User: An arginine juts from one helix of my target, beside a patch of leucines and alanines. The protein is a plasmid stabilization protein from an unclassified Brevundimonas, and I have a 92-residue minibinder for that site.

Target: MRVILSRRANLDLLGHLDWLSRRSPAAARRTAGDIAAALRLLTQFPHAGSASSMEEREWIIRSGQDGYVAVYRVEANRIVIGRLFHSKQDRTAG

Starting binder: NDDDEENETPEEREERKEEMRRIVKANVKMLKRLYDKEMKAGNEEAAFGGAMSFFALIEMMIDNAKSQGLVDEKKDEGVLEFKKIKAEVLAQ

Co-folded model of the target and the binder:
Amino acid sequence: MRVILSRRANLDLLGHLDWLSRRSPAAARRTAGDIAAALRLLTQFPHAGSASSMEEREWIIRSGQDGYVAVYRVEANRIVIGRLFHSKQDRTAG
Amino acid sequence: NDDDEENETPEEREERKEEMRRIVKANVKMLKRLYDKEMKAGNEEAAFGGAMSFFALIEMMIDNAKSQGLVDEKKDEGVLEFKKIKAEVLAQ
Repeated sequence: MRVILSRRANLDLLGHLDWLSRRSPAAARRTAGDIAAALRLLTQFPHAGSASSMEEREWIIRSGQDGYVAVYRVEANRIVIGRLFHSKQDRTAG
Repeated sequence: NDDDEENETPEEREERKEEMRRIVKANVKMLKRLYDKEMKAGNEEAAFGGAMSFFALIEMMIDNAKSQGLVDEKKDEGVLEFKKIKAEVLAQ
């Protein structure tokens, strides 16, 4: 089974890694590897994430002191990651 | 990838391809920037380890895009640049 990152999930990921790279290059490098490994693991256990709605699931990814949430759905032959949030994402006024 | 029969015009598909090319280029640029910075600082083991982590992620991204028909591994500049950087890093 294959993992597909949606357009928005790719932009989410780029934003997180860019943000980290400006503050902690080491964290950015570690997080890139941890996210890749976590998404690969999800292909082995597609339903391990928690159901967040009828068709969406959430998979928690830890990377050092940071956390990420992959919001995804399971399709016949693939997993589609719709969003990748930072677990403590700044959602205040912007 | 197959024809996208679900409401996507040829123009919309080309826009998706262009955006994917941009996303790949941005990640490759970040990889090179971080790698070069660590190498300049003399942190060769950290530079190599970091590059390997980015290789895993970028390869997954390219594989995803290829399976959807959104990138051309032989022609897209971001993919070609990635392969060049990977070869250079691994040759060290």

How do they fit together?

Model: Binder helix 1 follows the target from R7 to P25 and reaches that arginine, R29. Binder helix 2 crosses target A32 and A36 and meets the strand carrying V3 and L5. All structures and binding effects here come from computation, not measurement. Each variant is compared with the working design, the best one so far.

User: Binder G50, in helix 2, only grazes target R29. What does G50W do?

Model: It is predicted to be severely damaging, with no reliable bound arrangement. Glycine probably lets the helices approach more closely than tryptophan can.

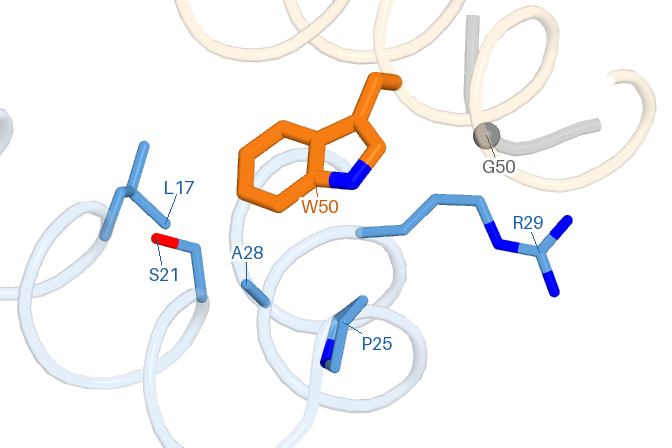
G50W is shown with the old residue in gray, the new in orange, and target L17, S21, P25, A28 and R29 in blue. Throughout, dashed lines are the polar contacts of just the one model drawn; the text goes by what most predictions agree on, which may be fewer bonds.

User: A turn along, F54 rests against target L17, R29 and A32. What about F54Y?

Model: The prediction is heavy damage, and the binder's placement becomes uncertain. Tyrosine adds only a hydroxyl, which may find neither room nor a hydrogen-bond partner here.

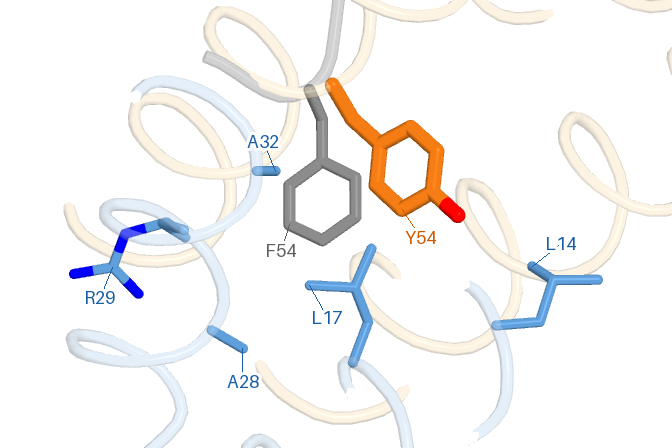
F54Y is drawn among target L14, L17, A28, R29 and A32.

User: Neighboring S53 touches target A32 and hydrogen-bonds to the R29 backbone. How does S53W fare?

Model: It is predicted to be very damaging. No dependable complex emerges, plausibly because a large ring replaces a small hydroxyl right against the target's backbone.

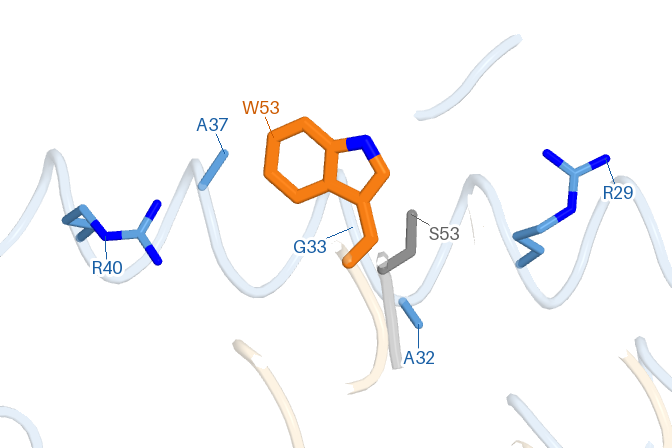
S53W appears with target R29, A32, G33, A37 and R40.

User: E38 in helix 1 forms a salt bridge with target R29. N64 in helix 2 touches target I4 and hydrogen-bonds to the V3 and L5 backbone. And E38M+N64E?

Model: Together they are predicted to be strongly damaging, leaving the binding geometry unresolved. Methionine cannot form a salt bridge, and glutamate lacks asparagine's hydrogen-bond donor, so either could be responsible.

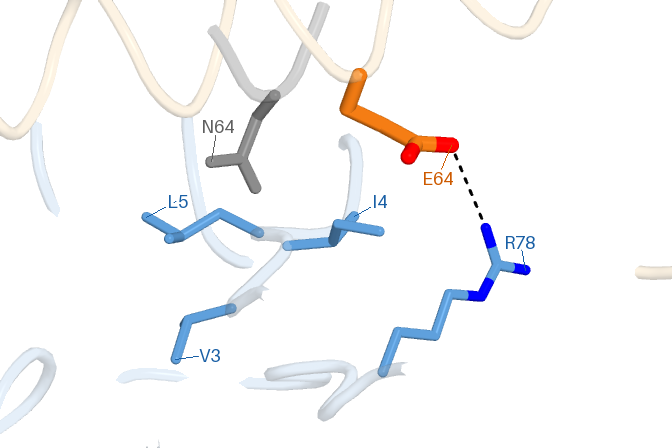
N64E is shown beside target V3, I4, L5 and R78.

User: L34, in helix 1, lies against target S21 and P25. What happens with L34T?

Model: A damaging effect is predicted, without a trustworthy placement. Shorter, more polar threonine probably covers the target's proline less well.

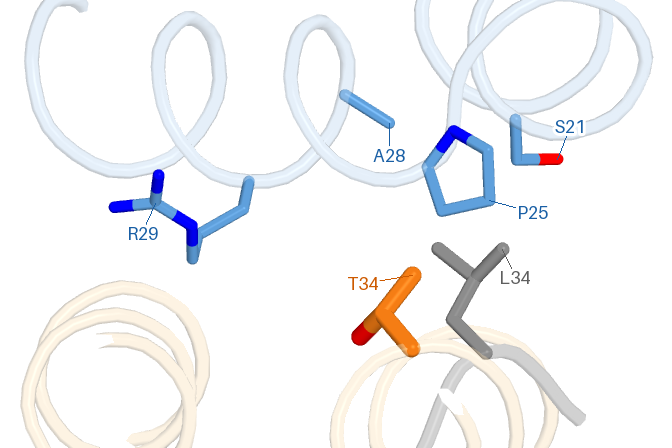
L34T is drawn with target S21, P25, A28 and R29.

User: Back at F54, with its contacts to target L17, R29 and A32, what about F54M?

Model: Methionine is predicted to be damaging, and the complex is poorly defined. Taken with tyrosine, this suggests the site prefers a flat, wholly nonpolar ring.

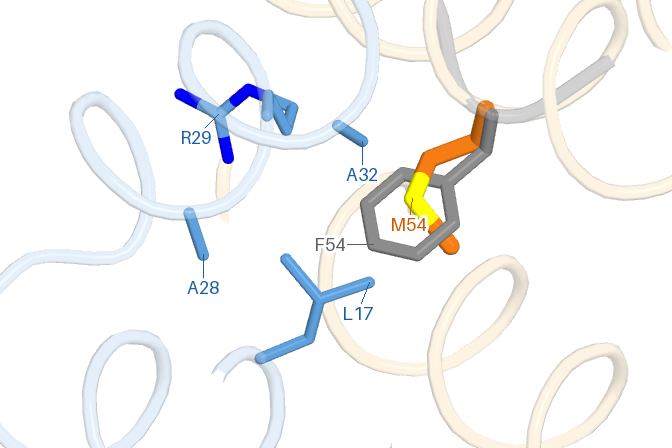
F54M appears among target L17, A28, R29 and A32.

User: N64L changes the asparagine bonded to the backbone of target V3 and L5. What is the result?

Model: It is predicted to be damaging. The new contacts are uncertain, but leucine is similar in size and its side chain cannot hydrogen-bond, which points to the lost polar group.

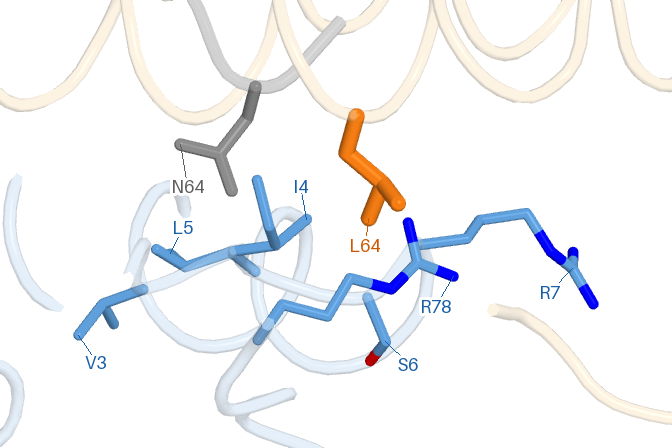
N64L is shown with target V3 through R7, and R78.

User: M20, in helix 1, just brushes target N10. How about M20N?

Model: The variant is predicted to be damaging, with no clear docking arrangement. So faint a contact does not explain this, though asparagine's low helix propensity might.

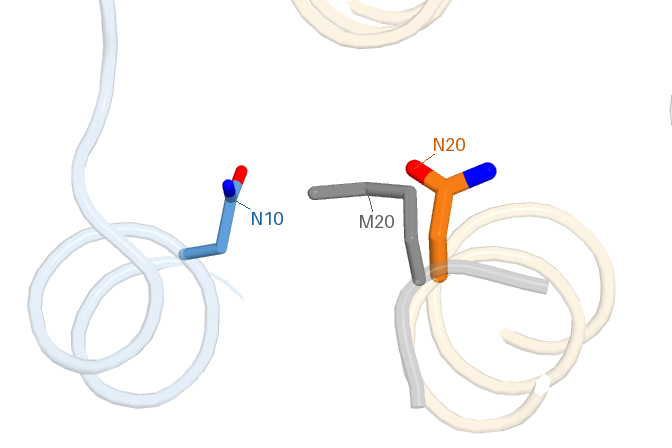
M20N is drawn near target N10.

User: In helix 2, A46 skims target R29, and M61 skims target N10 and L13. What does A46E+M61I do?

Model: The pair is predicted to be highly advantageous and becomes the working design. Both contacts stay light, with I61 also brushing target L5, while binder F54 gains packing on target A28. Glutamate may complement the nearby arginine, or isoleucine may seat the helix better, but neither can be credited alone.

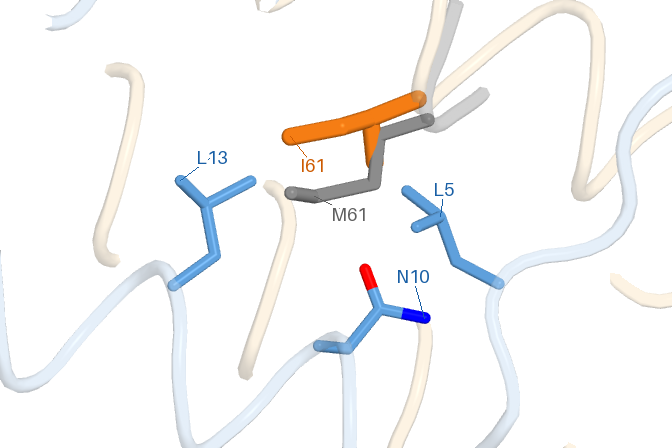
M61I appears with target L5, N10 and L13.

User: E38 still pairs with target R29, and N64 still bonds to the target strand. What about E38W+N64I?

Model: Severe damage is predicted, and the binder has no convincing placement. Both polar attachments presumably go, though their effects cannot be separated.

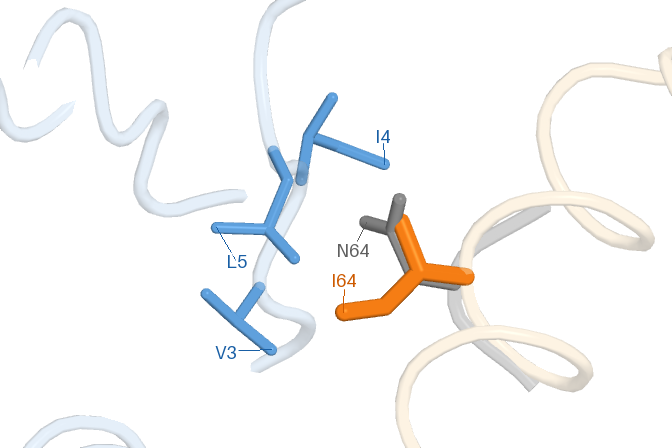
N64I is shown beside target V3, I4 and L5.

User: R33, in helix 1, forms a salt bridge with target D18 and a hydrogen bond with S21, but sits near the like-charged target R22. And R33Y?

Model: It is predicted to be damaging. Y33 finds no lasting partner, and binder F54 loses target A28. The lost polar contacts may contribute, or the ring may sit awkwardly here.

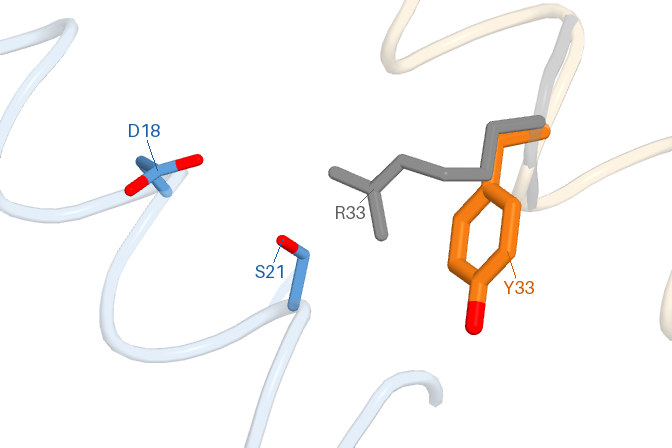
R33Y is drawn with target D18 and S21.

User: M60, in helix 2, currently leans on target L39. How does M60I fare?

Model: This mutation is predicted to be strongly advantageous and is carried forward. I60 meets both A36 and L39 of the target, and binder D63 gains a salt bridge with target R2. A compact, branched side chain probably fits this nonpolar surface better than flexible methionine.

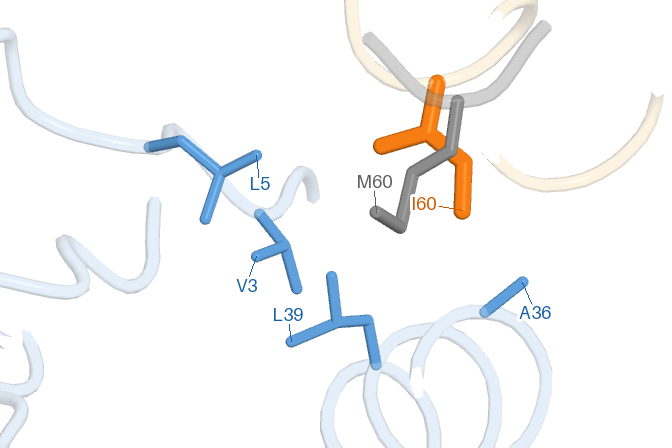
M60I appears among target V3, L5, A36 and L39.

User: What if L34, still against target S21 and P25, is changed by L34G?

Model: That is predicted to be very damaging. G34 merely grazes target R29. As with threonine, leucine's nonpolar reach seems to be missed, and glycine may also loosen the helix.

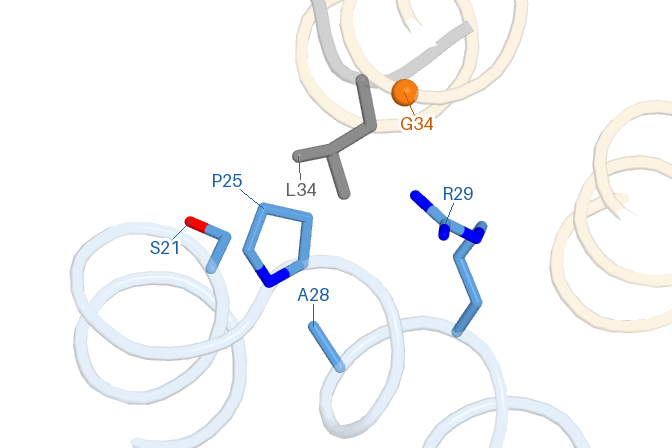
L34G is shown with target S21, P25, A28 and R29.

User: N64 touches target I4 and bonds to the V3 and L5 backbone. What does N64S do?

Model: Serine is predicted to be advantageous and joins the working design. It keeps the I4 contact and the L5 hydrogen bond. Binder M20, I60 and I61 gain packing on target N10, V3 and L13 respectively, although binder D63 loses its salt bridge. A smaller residue that still hydrogen-bonds, unlike leucine, may let the surfaces settle closer.

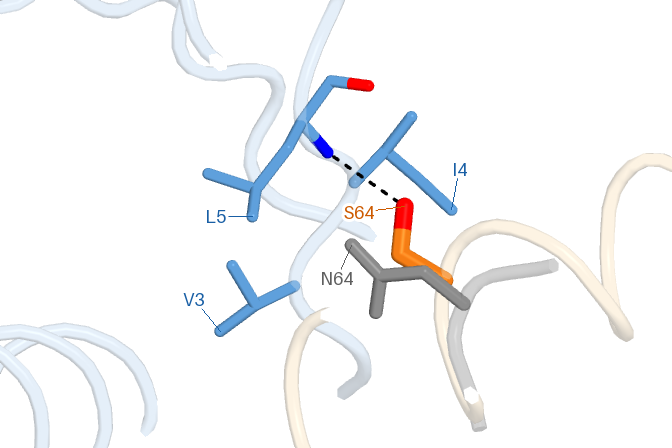
N64S is drawn beside target V3, I4 and L5.

User: I61 now rests on target L13. What about I61L?

Model: It is predicted to be tolerated, with no real gain, so I61 stays. L61 packs against target L5 instead, and binder I60 loses target V3. The two arrangements may bury nonpolar surface about equally well.

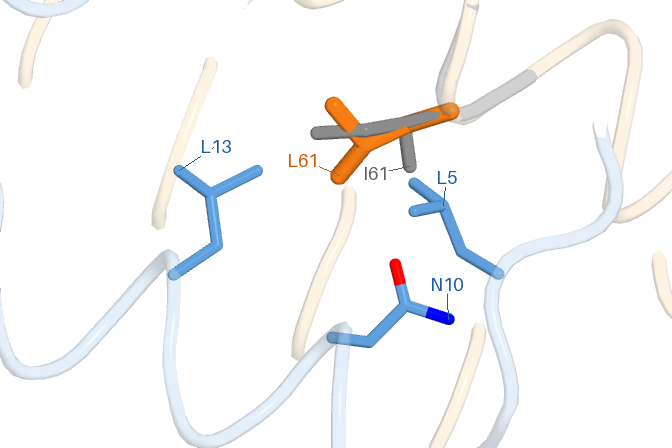
I61L appears with target L5, N10 and L13.

User: S67, in helix 2, contacts target R2. And S67V?

Model: The prediction is essentially unchanged, and serine is retained. Valine adds target I4, and binder Q68 gains a hydrogen bond to the target L5 backbone. Extra contacts at this edge apparently add little.

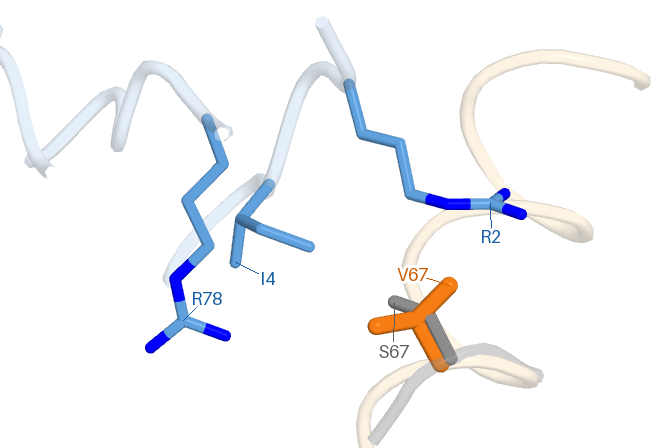
S67V is shown near target R2, I4 and R78.

User: E19, in helix 1, lies along target R7 and forms a salt bridge with it. How does E19L fare?

Model: Leucine is predicted to be tolerated but is not carried forward. It still touches R7, suggesting that the charge pairing contributes little.

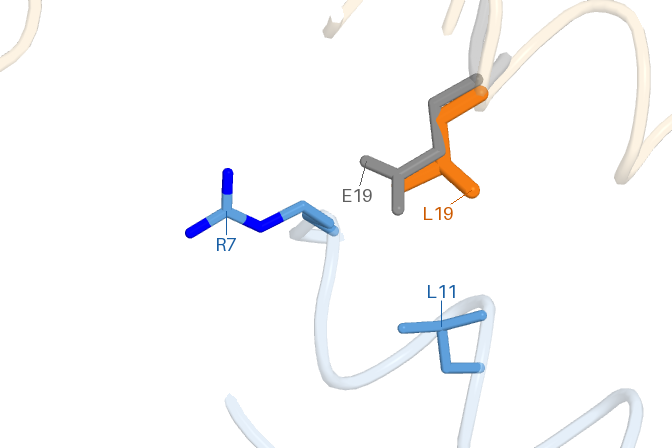
E19L is drawn with target R7 and L11.

User: In helix 1, M30 covers target L17, D18 and S21, while R33 now just hydrogen-bonds to S21. What about M30W+R33K?

Model: The combination is predicted to be neutral, so the working design stands. W30 hydrogen-bonds to target D18 and packs against D18, S21 and R22, while K33 has no stable contact. Binder L57 gains target L17, and binder L34 loses target S21. Gains and losses may cancel.

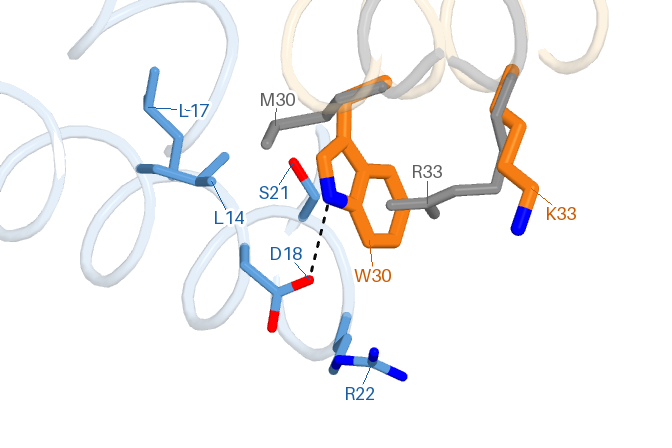
M30W+R33K appears with target L14, L17, D18, S21 and R22.

User: E19G removes the side chain paired with target R7. What follows?

Model: It is predicted to be tolerated, without improving on the working design. G19 makes no persistent contact, and binder M20 and I60 lose their packing on target N10 and V3. Together with E19L, this suggests the salt bridge is dispensable.

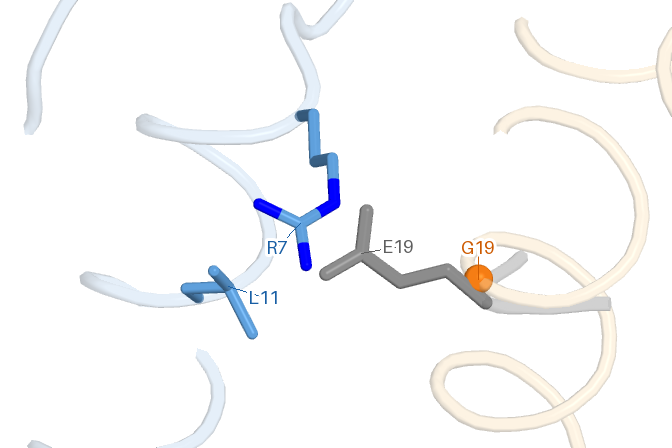
E19G is shown beside target R7 and L11.

User: Which design comes out best overall?

Model: The one carrying A46E+M60I+M61I+N64S. Its predicted binding is far better than the starting binder's, and its interface is modelled with confidence.

Final binder: NDDDEENETPEEREERKEEMRRIVKANVKMLKRLYDKEMKAGNEEEAFGGAMSFFALIEIIIDSAKSQGLVDEKKDEGVLEFKKIKAEVLAQ

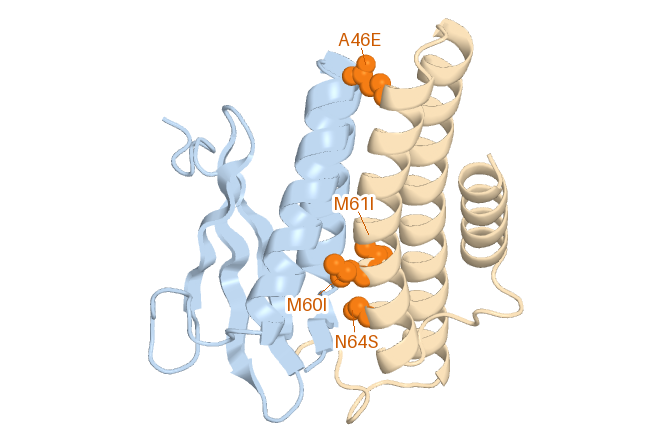
The whole final complex shows the target in pale blue and the binder in pale orange, with side chains that differ from the start as orange spheres.

User: What does this target want from a binder?

Model: The predictions favor a closely fitted nonpolar face on binder helix 2. That means phenylalanine at 54 against target A28, R29 and A32, isoleucine at 60 against target V3, A36, L39 and R40, and isoleucine or leucine at 61. E46 belongs to the favored design, though its own contribution is unknown. On helix 1, they favor leucine at 34 over target P25, and methionine over asparagine at 20. Binder I23, A26 and L57 also cover target leucines, but no variant tests them.

At the target strand, the favored residue at binder position 64 is small and able to hydrogen-bond to the backbone, with serine ahead of asparagine. Keeping binder E38 opposite target R29 looks prudent, although it only changes alongside position 64. Binder positions 19 and 67 appear more permissive.

The predictions argue against tryptophan at binder positions 50 and 53, tyrosine at 33 or 54, methionine at 54, shorter residues at 34 and nonpolar ones at 64. They favor side chains matched to the available space over added bulk or extra contacts at the rim.